# Fitting a nanobody to the ATP-cone domain of NrdR

The surface this nanobody covers is largely helical, with nonpolar side chains bordered by lysines and arginines, and it extends onto neighbouring strands and loops. It belongs to the ATP-cone domain of the transcriptional repressor NrdR from Burkholderia mallei.

Target sequence: PAVVKKDGSRTEFDRRKIVASMQLALRKRPVAADAIDAAVARIEYQLLASGEREVRSEKLGELVMNELRQLDTIAYVRFASVYRRFEDVSE

Starting nanobody: QLQLVESGGGLVQAGGSMRLSCAASGSIDFIWMGWHRQAPGKQRELVAAIADGVTYYDDSVKGRFTISRDNTKNTVYLQMNSLKVEDTAVYYCARSGDYFPWDVDYWGQGTQVTVSS

Co-folded model of the target and the binder:
């Protein structure tokens, strides 16, 4: 599916960008590359199973956070603090 | 307000090399910095991104372009080798506000890169 960015524009889905985002959150954490790849595969499967032609970047962020929560609590906190801090503060 | 200033663009012959620079007015530690390009008639697309040693490259530039940064100068570089005519575009430096490199919150003004045959 296409990714709808926060500014409303569209980009092609590229799993390597998701891998890179997860790699950043998991930096210096004891999580193997194949666990990251498996998590991204699960996200891809969920998107395909939904049948939706596009996914918002915000929704993709939620899917990534759910996977990070299972992989490593520190990485989850790193990722979530960027999303949730802005939302919590700005109300 | 973060400012991003690109430099290094211009005209180059196909097969040549060019290095773009992007000076940031603030810290770029642990945050996605990237280069996007917009060719005539096309949408602006992410070409390469870097954060804390993690890199991403679009397939069209993989093996030819290298993104790097110097945190002491708050500067990001794009080394472009083996340039092709299809690399002709306005190149924009960008900073992303979250863990996704495509969600840009600050753009530079852009620098033209023209590759002639």
């Amino acid at each position: 599916p296409a990714v709808v960015k926060k500014d409303g524009s569209r980009t092609e889905f590229d799993r390597r960008k998701i891998v890179a985002s997860m790699q950043l959150a998991l930096r210096k954490r004891p999580v193997a590359a194949d666990a990251i790849d498996a998590a991204v595969a699960r996200i891809e499967y969920q998107l395909l199973a939904s049948g939706e032609r596009e996914v918002r970047s915000e929704k993709l962020g939620e899917l990534v956070m759910n996977e990070l929560r299972q992989l490593d609590t520190i990485a989850y906190v790193r990722f979530a603090s960027v999303y949730r801090r802005f939302e919590d503060v700005s109300e | 307000q973060l400012q991003l200033v690109e430099s290094g663009g211009g005209l180059v012959q196909a097969g040549g090399s060019m290095r773009l620079s992007c000076a940031a007015s603030g810290s770029i530690d642990f945050i996605w910095m990237g280069w996007h390009r917009q060719a005539p008639g096309k949408q602006r697309e992410l070409v390469a991104a870097i954060a804390d040693g993690v890199t991403y490259y679009d397939d069209s530039v993989k093996g030819r372009f290298t993104i790097s940064r110097d945190n002491t100068k708050n500067t990001v570089y794009l080394q472009m080798n083996s340039l092709k005519v299809e690399d002709t575009a306005v190149y924009y430096c960008a900073r992303s506000g979250d863990y996704f490199p495509w969600d840009v919150d600050y753009w530079g003004q852009g620098t033209q890169v023209t590759v002639s045959s």

Nothing was tested at the bench, so all structures and effects on binding are computed predictions. Residues are numbered sequentially along each chain, without an antibody scheme. Every replacement is in the binder, whose variable loops are CDR1, CDR2 and CDR3, and each mutant is built from and compared with the best design so far.

## CDR3 across the helices and strand

Q: What follows from the neighbouring CDR3 replacements Tyr99Val and Phe100Tyr?

A: Predicted affinity is much lower. Val99 keeps the backbone hydrogen bond to target Ser21 but no longer reaches Leu24, Ala25, Arg27 or Arg78. Tyr100 hydrogen-bonds to the target backbone while giving up packing that includes Val64 and Phe79. Lost nonpolar contact is a likely cause, though either replacement could be responsible.

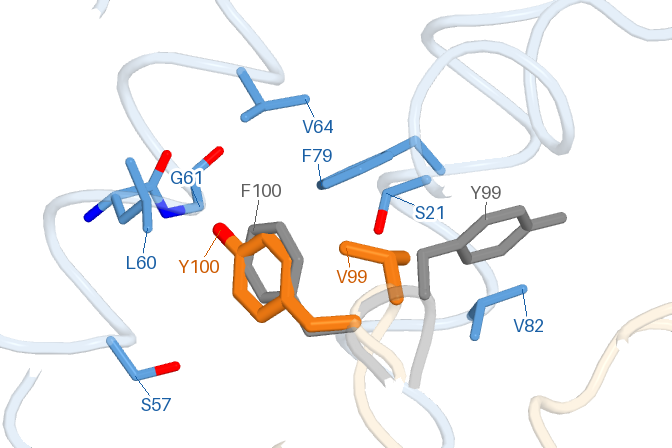
Tyr99Val and Phe100Tyr near target Ser21, Leu60 and Phe79, with old side chains gray, new ones orange and target residues blue. In every panel, a dashed line is a polar contact in that particular model; a bond that most other predictions lack is treated as absent in the text.

Q: How does Phe30Tyr in CDR1 fare alongside Tyr99Ser and Phe100His?

A: The modelled interface deteriorates sharply. The original Tyr99 and Phe100 cover target Leu24, Leu60, Val64 and Phe79, a greasy surface that smaller, polar side chains probably suit poorly. The mutant cannot be placed reliably, so its contacts are unknown.

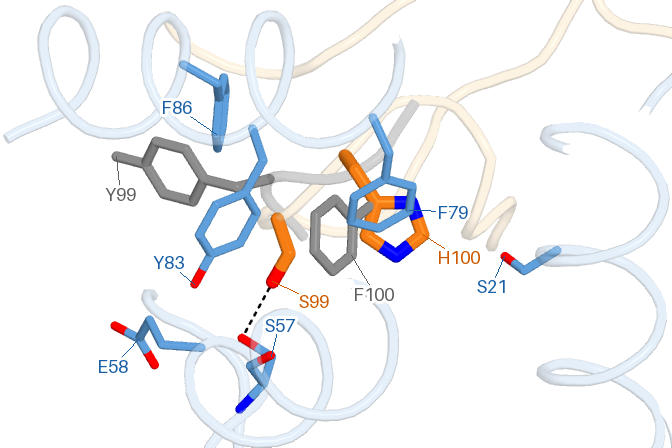
Tyr99Ser and Phe100His near target Ser21 and Phe79, with the old binder laid onto the new pose.

Q: What do Pro101Met and Asp103Glu do in CDR3?

A: The mutant is predicted to bind more tightly, and both replacements are kept. Met101 rests against target Lys17, which proline only grazes. The longer Glu103 preserves hydrogen bonds to target Ser57 and the Lys6 backbone and adds contact with Lys5. Together these gains seem to outweigh the loss of binder Asp52's salt bridge to target Arg27.

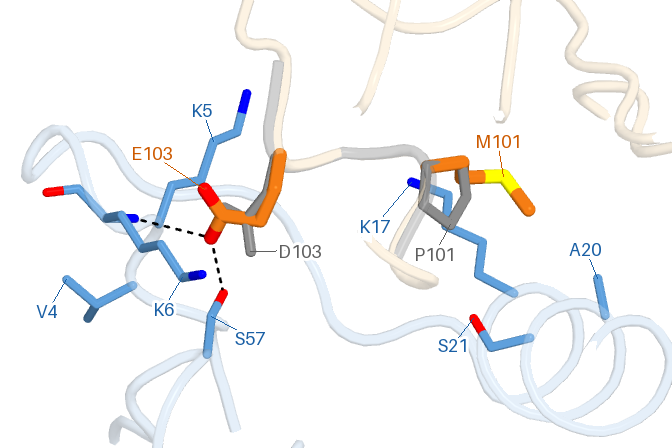
Pro101Met and Asp103Glu beside target Lys5, Lys6, Lys17 and Ser57.

Q: What happens when Tyr99Trp enlarges a CDR3 ring?

A: Predicted binding is essentially unchanged, and tyrosine stays. Tryptophan covers the same target residues, Leu24, Ala25, Arg78, Phe79 and Val82, and trades a hydrogen bond to Arg27 for one to the Phe79 backbone. Either large aromatic appears to serve here.

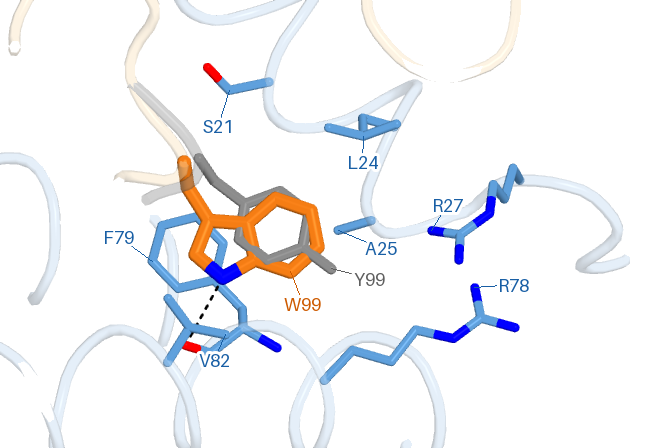
Tyr99Trp among target Leu24, Arg27, Arg78 and Phe79.

## The rim near target Leu24 and Arg27

Q: What comes of Phe30Trp in CDR1 with Ala51Ile and Val54Thr in CDR2?

A: The predicted effect is strongly negative. Trp30 adds contact with target Leu24 and Ile51 maintains it, but Thr54 only brushes target Gln23, where valine lies against Ala20, Gln23 and Leu24. A hydroxyl may suit that patch poorly, or the bulkier neighbours may displace the loop.

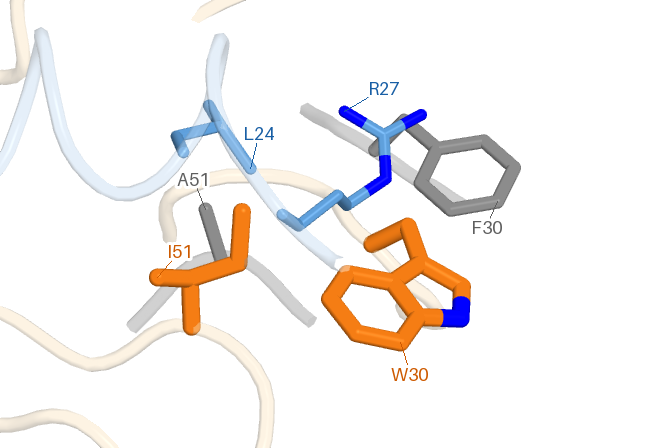
Phe30Trp and Ala51Ile beside target Leu24 and Arg27.

Q: How does the design respond to Asp29Gly and Ile31Leu in CDR1 with Gly97Arg in CDR3?

A: Predicted affinity is higher, and all three are carried forward. Position 29 has no lasting contact before or after, Leu31 skims target Leu24 and Val82, and Arg97 brings a positive charge near target Lys6, which would normally be unfavorable. Binder Asp52 regains its salt bridge to target Arg27, which may help, but the replaced residues' own contacts do not explain the gain.

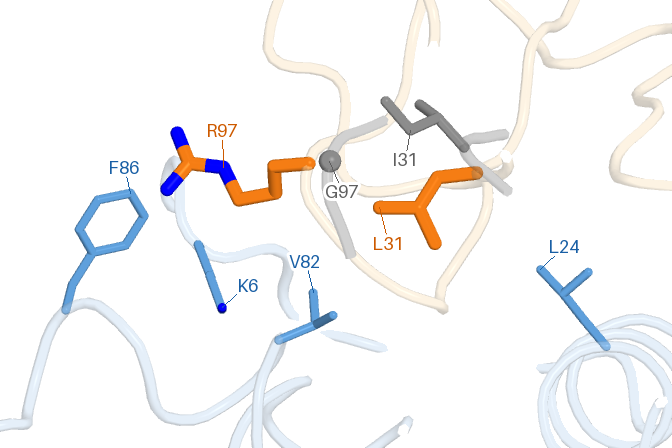
Gly97Arg and Ile31Leu with target Lys6, Leu24, Val82 and Phe86.

## The nonpolar core and its surroundings

Q: What does Phe100His do alone in CDR3?

A: This mutant is predicted to bind more weakly. Phenylalanine fits against target Ser21, Leu60, Gly61, Val64 and Phe79. Histidine hydrogen-bonds to Ser21 but retains only the Phe79 packing, suggesting that a polar bond does not repay the lost hydrophobic contact.

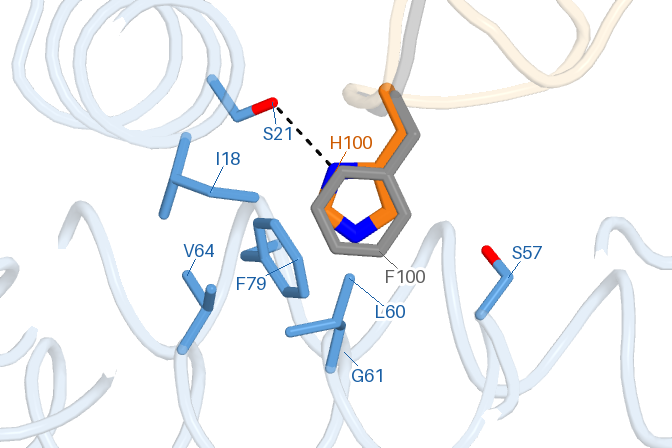
Phe100His among target Ser21, Leu60, Val64 and Phe79.

Q: How does Trp102Phe, further along CDR3, compare?

A: Predicted binding is greatly reduced. Phenylalanine still meets target Lys17, Ile18 and Leu60, but loses the packing against Val3, Lys5 and Thr11 and the hydrogen bond to Ser57, gaining instead a backbone bond to Lys5. Tryptophan's breadth and its ring NH probably both matter.

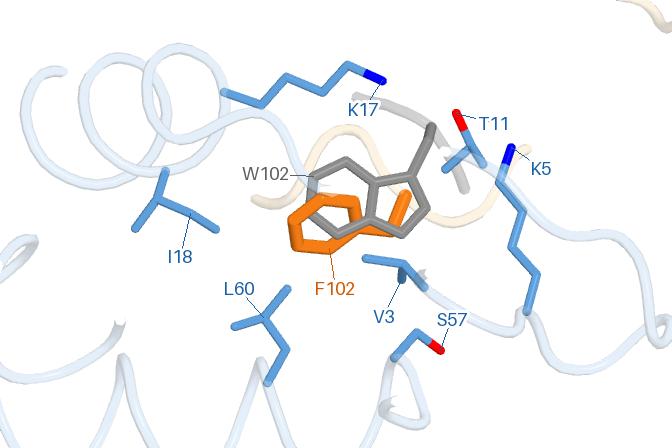
Trp102Phe with target Val3, Lys5, Ile18 and Ser57.

Q: What is the effect of removing a CDR1 side chain with Phe30Gly?

A: The modelled interface improves slightly, making this the best design so far. Glycine gives up the ring's contact with target Arg27. Elsewhere, binder Tyr56 settles against target Asp14, and binder Arg97 no longer sits near the like charge of target Lys6, so the small benefit may be indirect.

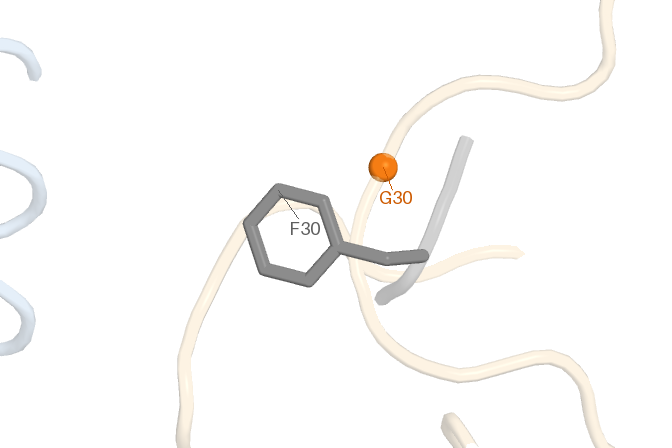
Phe30Gly, with the old binder laid onto the new pose and no target residue near enough to draw.

Q: And removing a CDR3 side chain with Met101Gly?

A: Predicted affinity is far lower. Target Lys17 loses its packing with both Met101 and the binder's framework Leu46, and the salt bridge from binder Asp98 to target Lys6 disappears. Methionine probably covers the hydrocarbon stem of Lys17, while glycine may also loosen the loop.

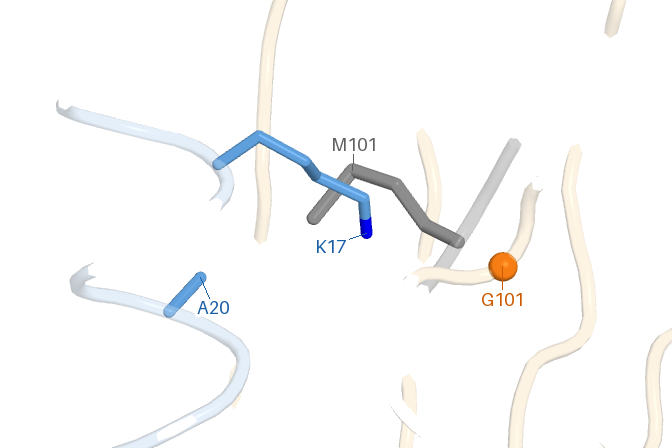
Met101Gly beside target Lys17 and Ala20.

## CDR2, CDR3 and the charged borders

Q: What results from Asp52Ile and Val54Leu in CDR2 with Glu103Gln in CDR3?

A: The mutant is predicted to bind far more weakly. It removes Asp52, which pairs with target Arg27, and neutralizes Glu103, which lies along target Lys5 and Lys6. Losing acids beside basic residues is a plausible cause, but the new pose is too uncertain to check.

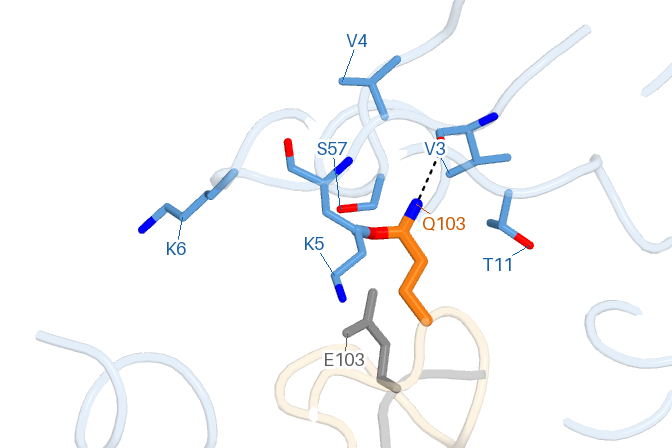
Glu103Gln near target Lys5, Lys6 and Ser57.

Q: How do Asp98Met, Tyr99Phe and Phe100Gln fare together in CDR3?

A: The modelled interface deteriorates greatly. Met98 cannot keep the salt bridge to target Lys6, and Phe99 shifts toward target Met65, Leu68 and Tyr83. Gln100 abandons the nonpolar pocket for hydrogen bonds with target Ser57 and Glu87. The loop appears to rearrange into a poorer fit.

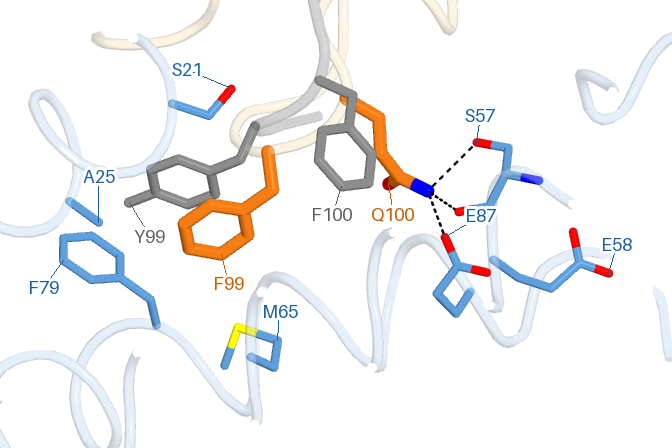
Tyr99Phe and Phe100Gln with target Ser57, Met65, Phe79 and Glu87.

Q: What about Asp52Trp in CDR2 with Phe100Met and Glu103Trp in CDR3?

A: Predicted binding is sharply reduced. Trp52 lies against target Leu24, Arg27 and Lys28 but forms no salt bridge. Met100 keeps only part of phenylalanine's packing, and Trp103 loses the hydrogen bonds to target Lys6 and Ser57. Bulk seems a poor substitute for matched polar contacts, although no replacement is isolated.

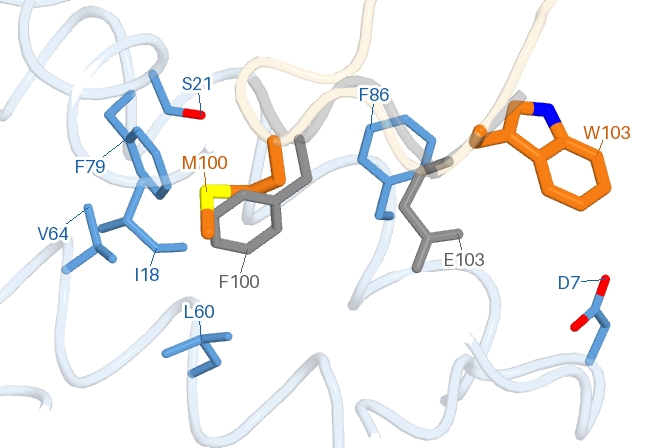
Phe100Met and Glu103Trp with target Asp7, Leu60, Phe79 and Phe86.

Q: What do Ala51Phe and Tyr56Glu do in CDR2?

A: Their predicted effect is heavily negative, and no dependable pose emerges. Beforehand, Ala51 touches target Leu24, while Tyr56 hydrogen-bonds to target Asp14 and Arg16. Crowding at the first site or lost bonds at the second could be responsible; this mutant cannot distinguish them.

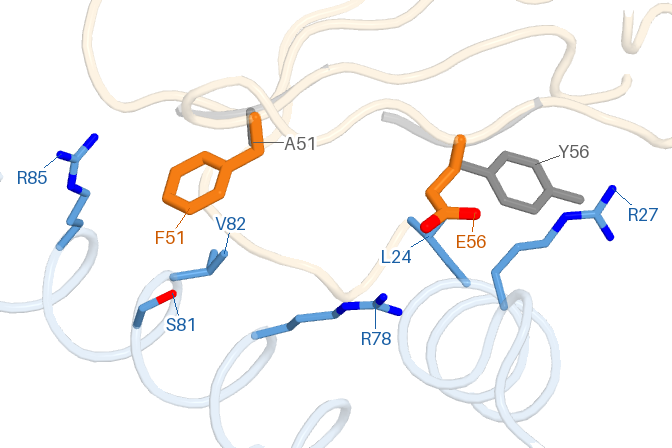
Ala51Phe and Tyr56Glu near target Leu24, Arg27 and Arg78, with the old binder laid onto the new pose.

Q: What follows from Tyr57Glu in CDR2 with Asp98Met and Glu103Trp in CDR3?

A: Predicted affinity is much lower. Glu57 keeps the backbone hydrogen bond to target Arg16, which needs no particular side chain. Met98 and Trp103, however, forfeit the salt bridge and hydrogen bonds around target Lys6 and Ser57, again suggesting that this border prefers acids.

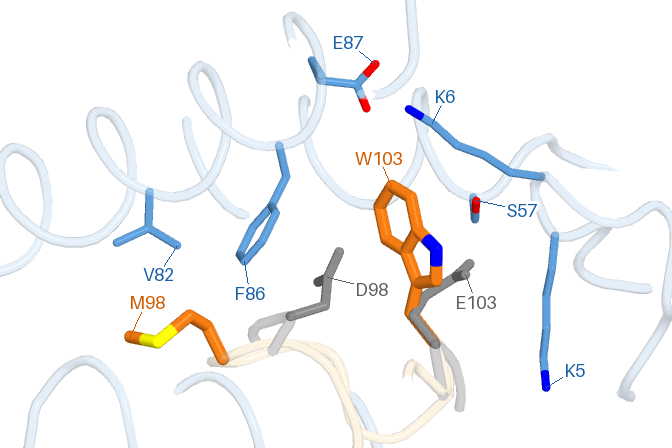
Asp98Met and Glu103Trp with target Lys6, Ser57 and Val82.

## The Leu60 pocket and the Arg16 helix of the target

Q: How does CDR3 respond to Tyr99Ile, Phe100Leu and Met101Phe?

A: Binding is predicted to be far weaker. Ile99 loses target Leu24, Ala25, Arg78 and Val82, and Leu100 misses target Val64 and Phe79, although Phe101 adds contact with target Ala20 and Ser21. All the new side chains are hydrophobic, so shape probably matters as well as greasiness.

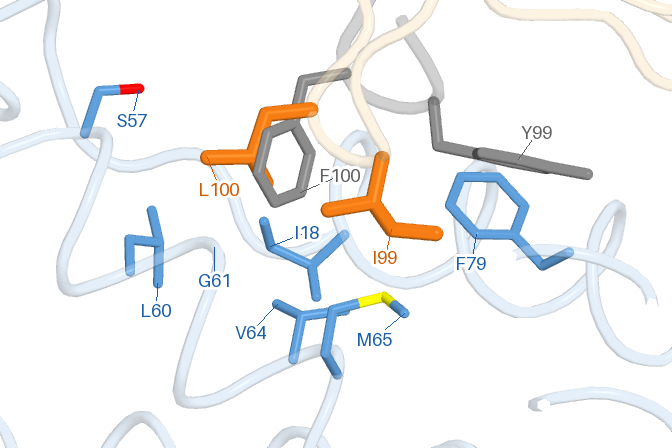
Tyr99Ile and Phe100Leu among target Leu60, Val64, Met65 and Phe79.

Q: What comes of Ile at position 31 in CDR1, the replacement Leu31Ile, with Phe100Leu and Met101Gly?

A: The modelled interface deteriorates severely. Ile31 sits more closely on target Leu24 and Val82, but Leu100 retains only target Leu60 and Phe79, and Gly101 exchanges packing on target Lys17 for a backbone hydrogen bond. Met101Gly is costly alone, so the others' share is unclear.

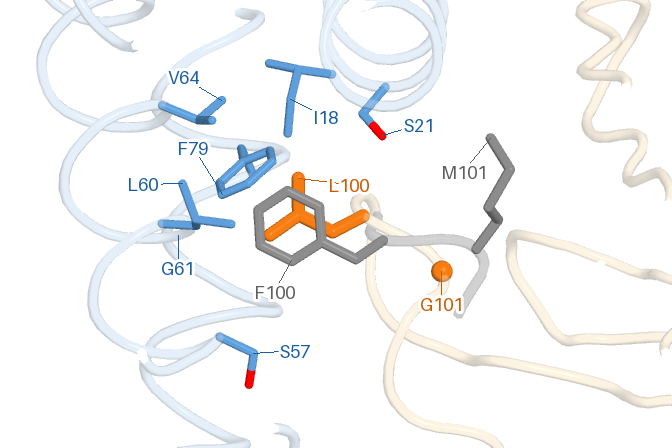
Phe100Leu and Met101Gly with target Leu60, Val64 and Phe79.

Q: What does Phe100Val do by itself?

A: The mutant is predicted to bind much more weakly. Of phenylalanine's target partners, the short, branched valine reaches only Phe79, and binder Asp98 loses its salt bridge. Histidine costs less, albeit in an earlier design, which suggests that the pocket values a ring's size and flatness.

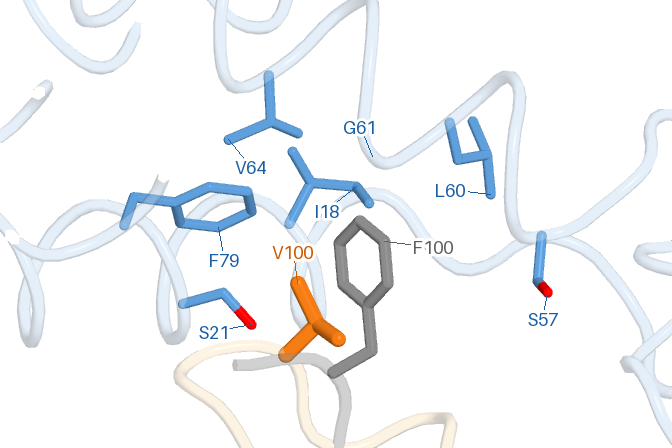
Phe100Val among target Ser21, Leu60, Val64 and Phe79.

Q: How does Tyr56Glu fare alone in CDR2?

A: Predicted binding is about the same, and tyrosine is retained. Glutamate still leans on target Arg16 but loses the hydrogen bonds to Asp14 and Arg16, so these appear dispensable. The large loss in the earlier pairing therefore points to Ala51Phe, alone or in combination.

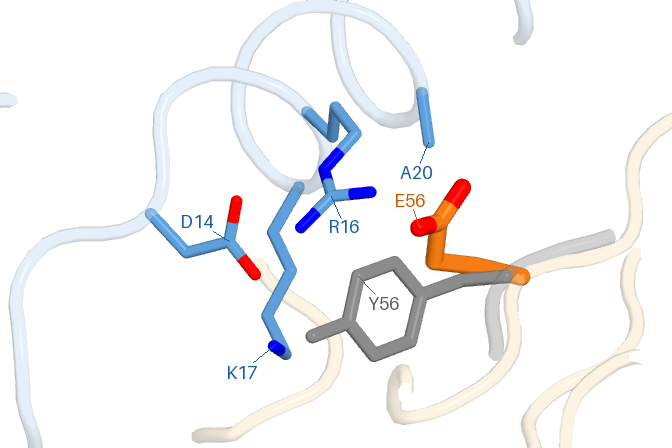
Tyr56Glu beside target Asp14, Arg16 and Lys17.

## The whole interface

The best design overall carries Asp29Gly, Phe30Gly, Ile31Leu, Gly97Arg, Pro101Met and Asp103Glu. It is predicted to bind far more tightly than the starting nanobody, with a confidently modelled interface.

Final sequence: QLQLVESGGGLVQAGGSMRLSCAASGSIGGLWMGWHRQAPGKQRELVAAIADGVTYYDDSVKGRFTISRDNTKNTVYLQMNSLKVEDTAVYYCARSRDYFMWEVDYWGQGTQVTVSS

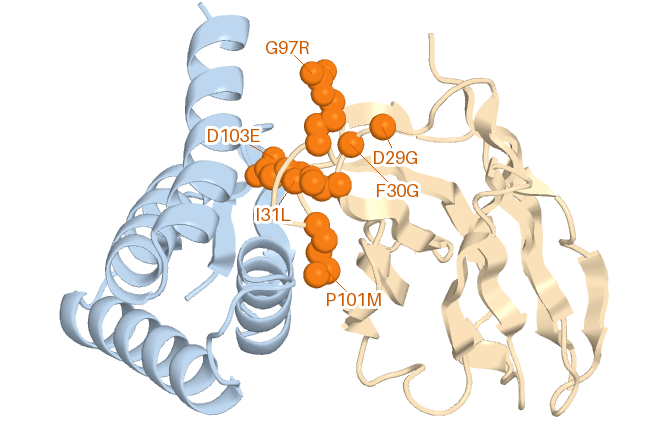
The final complex, with the target pale blue, the binder pale orange and side chains that differ from the start as orange spheres.

The predictions favor a binder whose CDR3 carries the interface with aromatic rings: tyrosine or tryptophan at 99, phenylalanine at 100 against target Leu60, Val64 and Phe79, and tryptophan at 102 reaching from target Val3 to Ser57. Between them, methionine at 101 covers target Lys17.

Around this core, they favor acids at binder positions 52, 98 and 103, facing target Arg27, Lys6 and Lys5, and a small residue at 51, though this evidence comes from combined replacements. Binder position 30 needs no side chain, and 56 tolerates glutamate. The changes to avoid are smaller or more polar residues in the aromatic core, glycine at 101, and bulky nonpolar groups in place of the bordering acids.